Side-chain swaps in a minibinder designed against lumazine synthase

The target was 6,7-dimethyl-8-ribityllumazine synthase from Planctomycetota: MLVGSLKPGDHRVAIVAARFNDLIVDHMLSAAREAWAQLGGDPEKLVVARVPGSFELPVAARKLAEAGDAGGGFAAVVCLGCVIRGETDHYDHVVEQTARGIKDVNVQTGVPCVFGVLTCDTLEQALHRAGVKLGNAGRNAVHVAVEMANLMVSIDANAEL

The starting design was a 90-residue minibinder: GFEDYSEEEQQLIRDLGGGFKLMLKFIARAYKEGDIKEAKKLAELGLSMQLDFISEVEKEDFSAAFFKLMNFKRKAIKKFFNKLIEKLSQ

Folding the sequences together gives this model.
């Protein structure tokens, strides 16, 4: 059975965090950084990029996922954002296109790209999911990123047979 | 302020979790922007959400010691938010 561990090891991980709904997204980002540190991750290997809103997450995530060079690429990318219904007439469009764009990064690059975007009907729901009641999506996204990064390594190692 | 509480109460308030601090940030932003009505509304929401959270956690442990701890947390939370709401009403 191939299972990814929660040990960051030498992995580089990127976080792309939207500025829209900044109090919520910044709270998730702070929790994501804390989770990385708690897992034993090297702070120099966690790179944070900011974008204006959730619609911009896929293009930035794609560029980071493809950034393989002599310094090593990213083993995973975490996308953090928050979209609350009623704040835009285009809520369903933004949510759907953001989710599809992030999925496309996963499939087209083979680099795990984690959907840490809260899509909520109300501010109260967003507060609950950002860590007031229902856990913390930012922390959970980092855990998924590390597990998937390790799983991809294990799959590659198994395929070398 | 926070210094109005016993050391035990201060520790319990600090341990309420990340959501408490997030609510304070929303309240502070509304206050700094001059929207006192919104700051008060957010403080009332914060109180409700914290009490609901404590009630959900209480369902996971039936011991008398845990029940006393949860009641102490409820008391501290109510004291903090009611004082804040009162100040915002001036």

The site comprised two helical stretches of the target and a loop. Target Leu23, Ile24, Leu123, Leu127 and Val132 offered a hydrophobic surface, accompanied by the polar Asp22, His27, Glu124, His128 and Lys133. The binder's first helix lay against target Leu23 and Leu127, while its second reached from Glu124 to the loop bearing Val132 and Lys133. Binding was never measured; all structures and outcomes were computed predictions. Each candidate was made from, and compared with, the best design so far, termed the incumbent.

The first candidate carried p.Leu22Val, shortening a first-helix leucine that rested against target Leu23, His27 and Leu127. It came out behind in the prediction and could not be placed reliably on the target. Valine may have lacked the reach to span these residues, and it also favors helices less than leucine does.

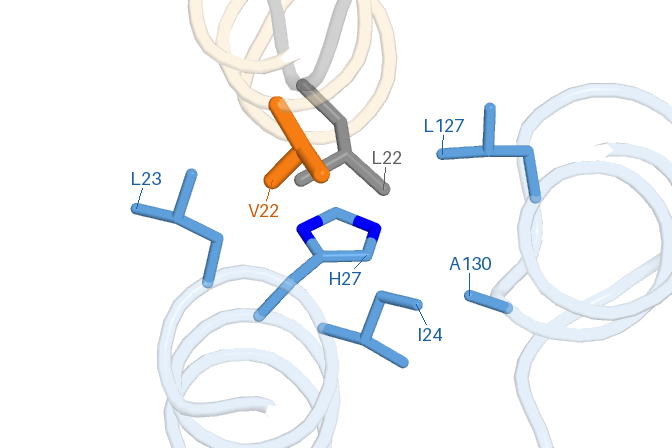
The p.Leu22Val swap beside target Leu23, His27 and Leu127, with the old side chain gray, the new one orange and target residues blue. Here and below, any dashes link polar atoms that lie close in one sampled model; some don't hold up in repeat predictions, and the text doesn't count them.

In the second helix, p.Met49Arg replaced a methionine that lay across target Glu124, Leu127, His128 and Val132. Predicted binding was reduced, and the binder's position became uncertain. Although Glu124 offered a possible partner, burying a charge beside Leu127 and Val132 was probably too costly.

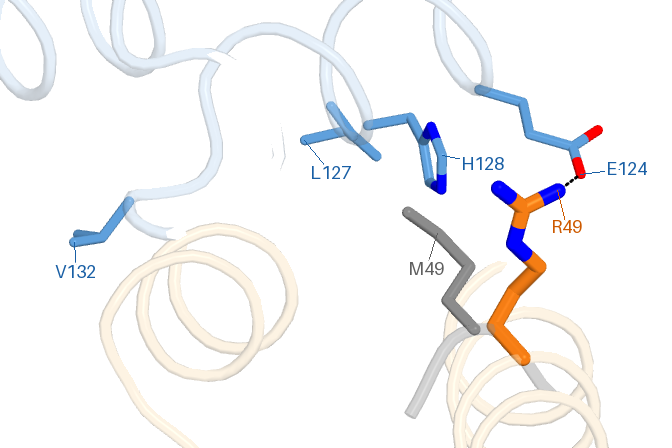
The p.Met49Arg swap among target Glu124, Leu127, His128 and Val132.

The next candidate combined p.Leu22Gln/p.Arg29Phe/p.Met49His/p.Phe53Tyr. Besides the packing of binder Leu22 and Met49, it affected Arg29, which formed a salt bridge with target Asp22 and touched Leu23, and Phe53, which leaned on target Lys133. The set was expected to hurt, and no dependable complex emerged. Making hydrophobic positions more polar while removing a charge pair offered a plausible explanation.

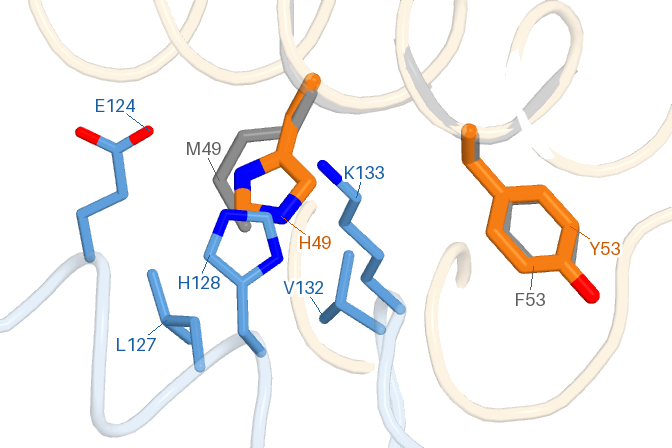
The p.Met49His/p.Phe53Tyr swaps, overlaid on the incumbent's pose, near target Leu127, His128 and Lys133.

In p.Phe26Ala/p.Arg29Glu/p.Leu45Pro/p.Gln50Asn, the binder's salt-bridging arginine changed along with Phe26, which covered target Leu23, Ile24, Leu123 and Leu127. Binder Leu45 had met target Glu124, and Gln50 had grazed target Val132. This candidate fell behind in the prediction, with no clear binding mode. Lost hydrophobic surface, repulsion from target Asp22 and a proline within a helix could each have contributed.

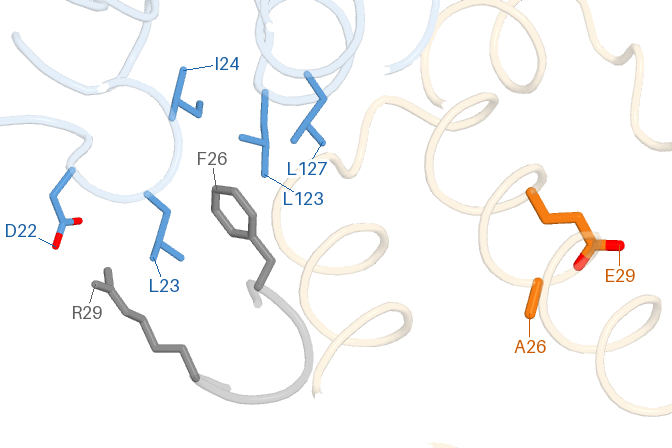
The p.Phe26Ala/p.Arg29Glu swaps, overlaid on the incumbent's pose, near target Asp22, Leu23 and Leu127.

The swaps p.Leu22Ile/p.Gln50Glu/p.Asp52Glu reshaped the leucine facing target His27 and altered two residues in marginal contact with target Val132 and Lys133. Predicted binding was reduced, and the interface was left unresolved. Isoleucine branches near the backbone, as valine does, and may have fitted poorly, though its effect was inseparable from those of the glutamates.

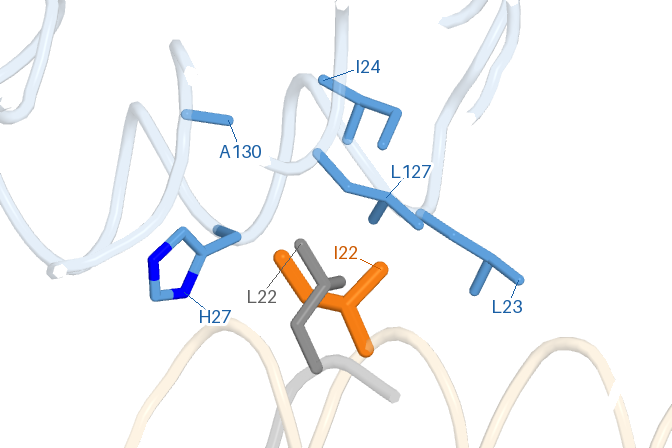
The p.Leu22Ile swap beside target Leu23, His27 and Leu127.

Another candidate, p.Leu22Val/p.Arg29Glu/p.Met49Arg/p.Phe53Tyr, changed residues whose contacts stretched from target Asp22 through Leu127 to Lys133. It came out behind in the prediction and lacked a trustworthy placement. The swaps at binder positions 22 and 49 had each been unfavorable alone, and the others evidently did not compensate.

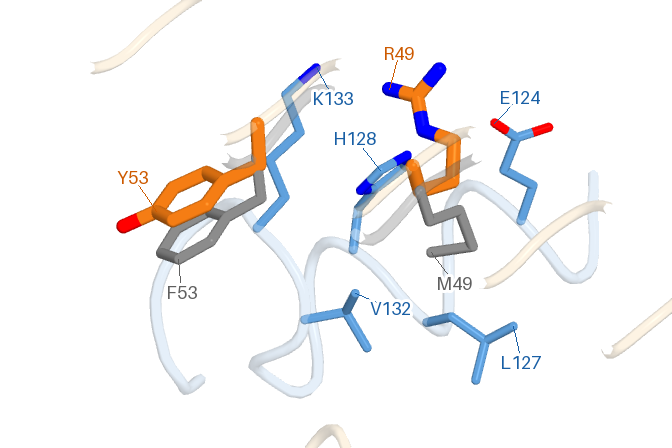
The p.Met49Arg/p.Phe53Tyr swaps, overlaid on the incumbent's pose, near target Glu124, Val132 and Lys133.

With p.Leu22Ala/p.Leu42Pro/p.Leu45Phe/p.Met49Tyr, binder Leu22 and Met49, both against target Leu127, changed together with Leu42 and Leu45, which respectively brushed target Leu123 and rested on Glu124. The combination was expected to hurt, and its docking remained doubtful. Proline may have distorted the second helix, while the aromatic rings may have crowded the target.

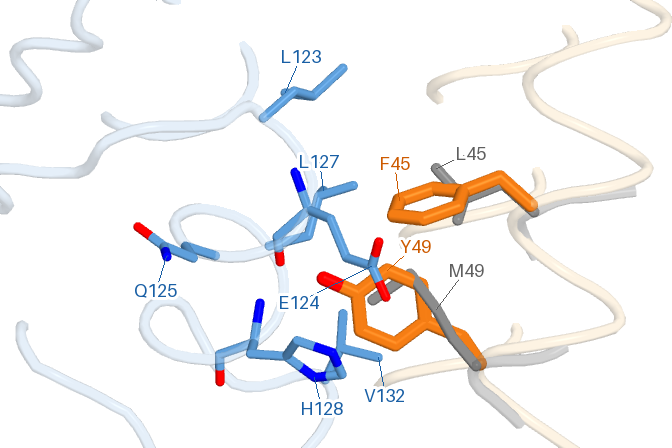
The p.Leu45Phe/p.Met49Tyr swaps, overlaid on the incumbent's pose, near target Glu124, Leu127 and His128.

The single swap p.Phe26Trp enlarged the ring seated among target Leu23, Ile24, Leu123 and Leu127. Predicted binding declined, and no new contacts could be assigned with confidence. The patch perhaps had too little room for an indole, despite its hydrophobic character.

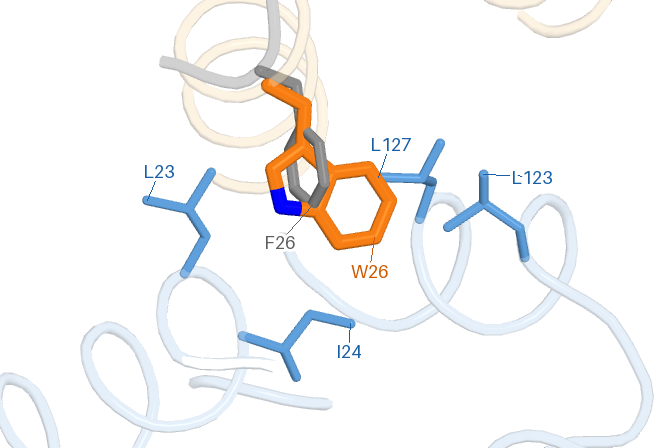
The p.Phe26Trp swap among target Leu23, Ile24, Leu123 and Leu127.

The candidate p.Leu22Val/p.Lys25Ala/p.Arg29Lys/p.Phe53Tyr altered the first-helix side chains at 22, 25 and 29, all touching target Leu23, and the ring on target Lys133. It trailed the incumbent, still the starting design, in the prediction and found no settled orientation. Binder Val22 might have sufficed to explain this, leaving the other swaps hard to judge.

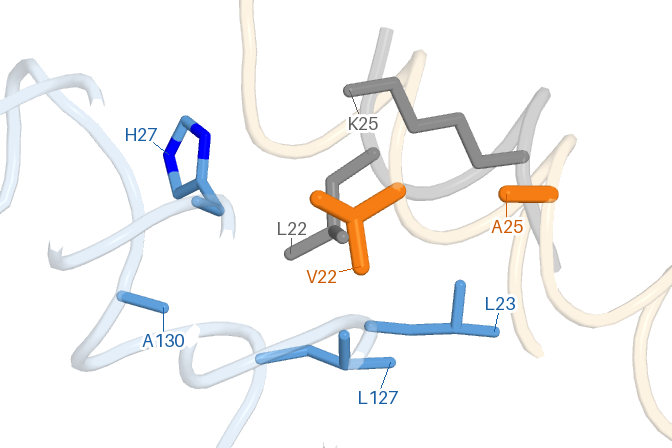
The p.Leu22Val/p.Lys25Ala swaps beside target Leu23, His27 and Leu127.

Next, p.Arg29Lys was made alone, replacing the arginine that paired with target Asp22 and lay against Leu23. Predicted binding was greatly improved, and this candidate became the incumbent. The lysine lost the salt bridge and only skimmed target Leu23. Elsewhere, binder Leu22 and Met23 gained packing against target Val132, and binder Gln50 formed a hydrogen bond to that residue's backbone. The binder may have settled closer to the loop, although the local contacts did not explain why.

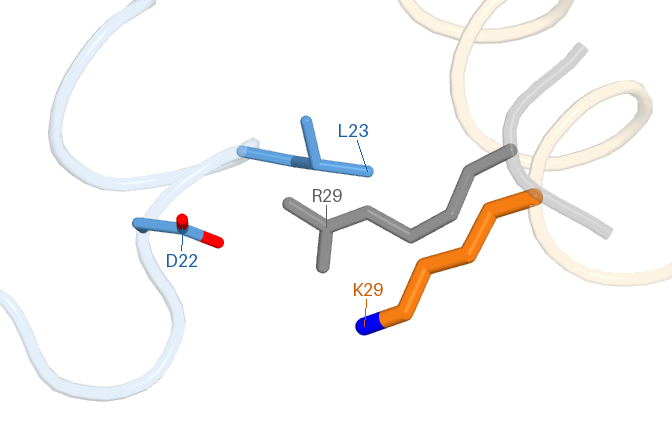
The p.Arg29Lys swap beside target Asp22 and Leu23.

On this background, p.Leu22Tyr/p.Phe26Tyr/p.Leu42Phe enlarged binder Leu22 and Phe26, which shared target Leu23 and Leu127, and Leu42, at the fringe of target Leu123. The candidate came out far behind in the prediction, without a credible bound arrangement. Extra bulk and hydroxyl groups probably suited this nonpolar surface poorly.

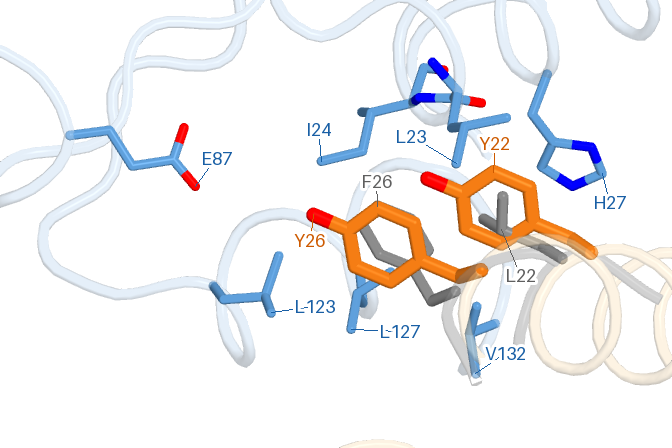
The p.Leu22Tyr/p.Phe26Tyr swaps among target Leu23, His27, Leu123 and Leu127.

The set p.Gln11Tyr/p.Gly19Leu/p.Leu22Ser lay wholly in the first helix. Binder Gln11 had hydrogen-bonded to target Gln38 and Arg139, Gly19 had lightly touched target His27, Gly131 and Val132, and Leu22 had linked the target's helices and loop. Predicted binding was sharply reduced, and the complex was poorly defined. Lost hydrogen bonds, crowding at the former glycine and lost leucine packing were all possible causes.

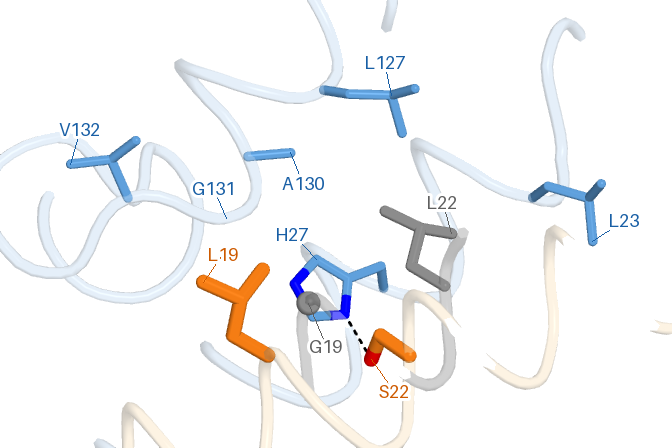
The p.Gly19Leu/p.Leu22Ser swaps near target His27, Leu127, Gly131 and Val132.

The swap p.Phe53Val replaced a second-helix ring that, in the incumbent, lay on target Lys133 and Leu134. It was expected to hurt substantially, and the binder no longer had a reliable placement. Valine was probably too short to cover the leucine and the aliphatic part of the lysine.

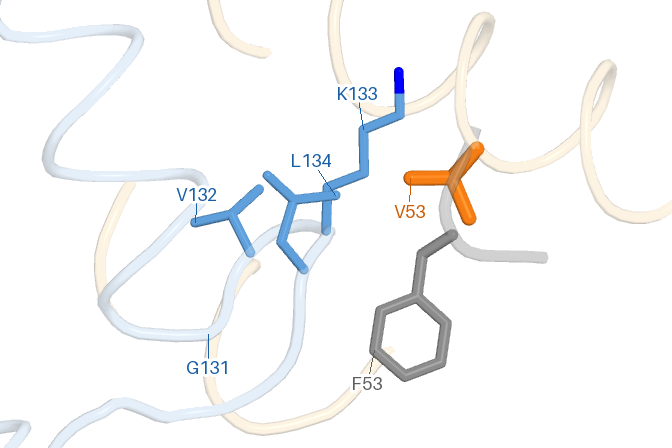
The p.Phe53Val swap beside target Val132, Lys133 and Leu134.

In p.Phe26Val/p.Lys29Arg/p.Lys41Arg/p.Met49Leu, both interface helices changed. Binder Phe26 had covered the hydrophobic patch, Lys29 had skimmed target Leu23, Lys41 had lacked a steady partner, and Met49 had touched target Leu127, His128 and Val132. The candidate came out ahead in the prediction, and all four swaps were kept. Val26 retained only target Leu23, while Arg29 recovered both its packing there and its salt bridge to target Asp22. Arg41 just reached target Leu123, and Leu49 met target Val132 and Lys133, although binder Asp52 lost a salt bridge to that lysine. The new set may have let the binder engage Asp22 and the loop together, but no single swap could be credited.

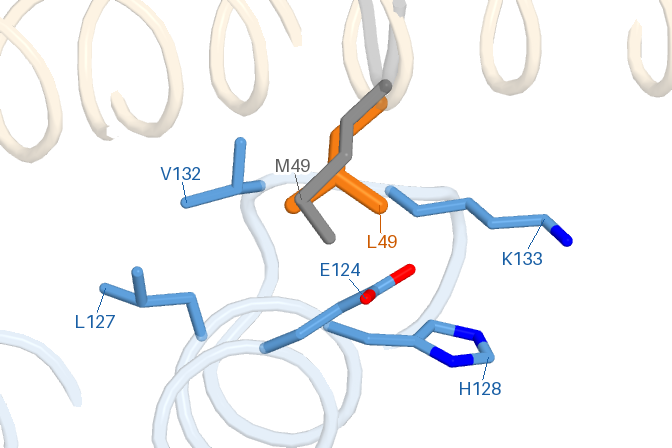
The p.Met49Leu swap among target Leu127, His128, Val132 and Lys133.

The candidate p.Leu45Ile/p.Leu51Thr/p.Ala65Leu changed the leucine on target Glu124 and two residues, in the second and third helices, with no persistent target contact. Predicted binding was improved, making it the new incumbent. Ile45 stayed on Glu124, and Thr51 and Leu65 remained outside the interface. Binder Leu42 now packed against target Leu123, and Leu49 added target Glu124 and Leu127. A small adjustment of the second helix seemed likely, arising either at the interface or within the binder's own fold.

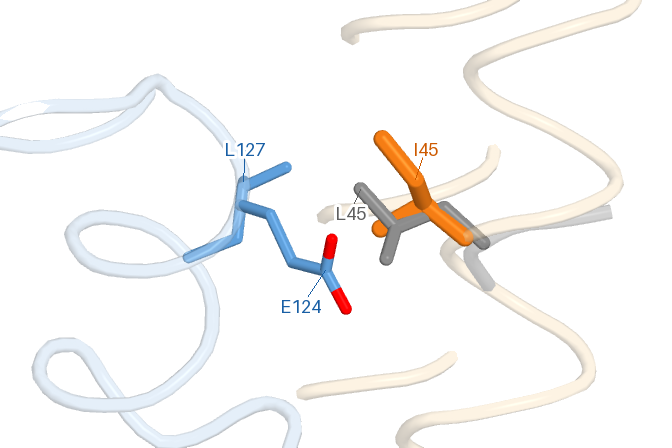
The p.Leu45Ile swap beside target Glu124 and Leu127.

The swaps p.Gln11Arg/p.Gly19Asn/p.Gln50Leu/p.Phe53Tyr followed. Binder Gln11 had hydrogen-bonded to target Glu34 and Gln38, and Gln50 to the backbone of target Val132; Gly19 had grazed target His27 and the loop, and Phe53 had covered target Lys133 and Leu134. This candidate came out behind in the prediction. Asn19 gained hydrogen bonds to target His27 and the Gly131 backbone and packed against Val132, while Tyr53 preserved the ring's contacts. However, Arg11 approached the like-charged target Arg139, Leu50 touched Val132 without the hydrogen bond, and binder Leu22 and Leu49 lost target Val132 and Glu124, respectively. Repulsion and these losses probably outweighed the new bonds.

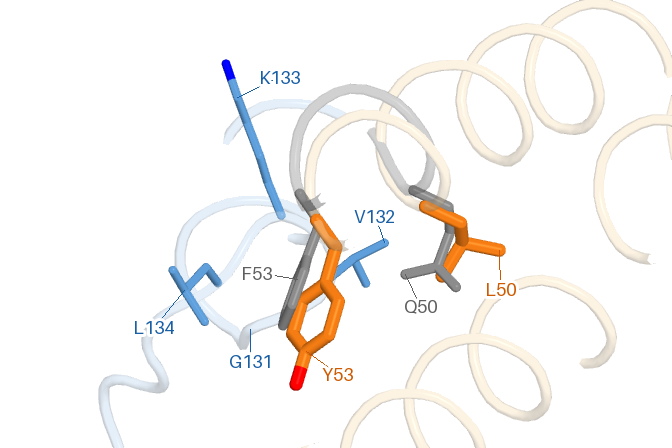
The p.Gln50Leu/p.Phe53Tyr swaps beside target Val132, Lys133 and Leu134.

The best design overall was therefore the incumbent established by p.Leu45Ile/p.Leu51Thr/p.Ala65Leu: GFEDYSEEEQQLIRDLGGGFKLMLKVIARAYKEGDIKEAKRLAEIGLSLQTDFISEVEKEDFSALFFKLMNFKRKAIKKFFNKLIEKLSQ

It came out far ahead of the start in the prediction, with a confidently modelled interface, and carried p.Phe26Val/p.Lys41Arg/p.Leu45Ile/p.Met49Leu/p.Leu51Thr/p.Ala65Leu. Binder position 29 had returned to arginine after passing through lysine.

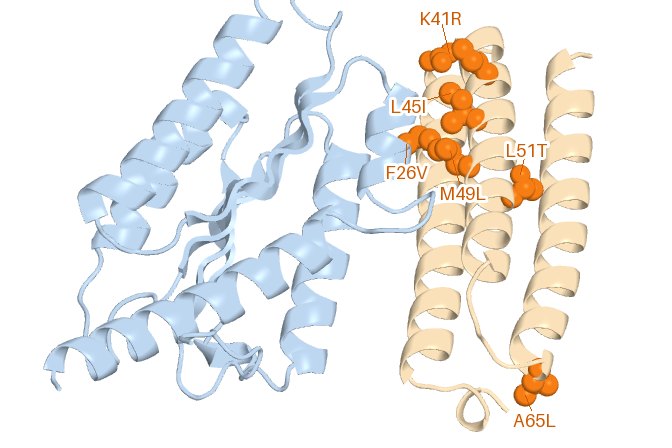
The final complex, with the target pale blue, the binder pale orange and side chains that differ from the start as orange spheres.

Taken together, the predictions favored moderately sized aliphatic side chains at the center of the interface. Binder Leu22 spanned target Leu23, His27, Leu127 and Val132, supported by binder Met23 and Val26, while binder Leu42, Ile45 and Leu49 lined the target helix from Leu123 to His128. At the target loop, they favored an aromatic ring at binder position 53 over Lys133 and Leu134, and designs that kept a hydrogen bond from binder Gln50 to the Val132 backbone. Polar partners completed the edge: binder Gln11 with target Glu34 and Gln38, and binder Arg14 with Glu34. A basic residue suited binder position 29 near target Asp22, although the salt bridge itself was dispensable in one background.

The clearest things to avoid in the binder, each tested alone, were valine at 22 or 53, tryptophan at 26 and arginine at 49. Less directly, the combined swaps argued against prolines in the second helix, polar side chains at 22, and like charges facing target Asp22 or Arg139.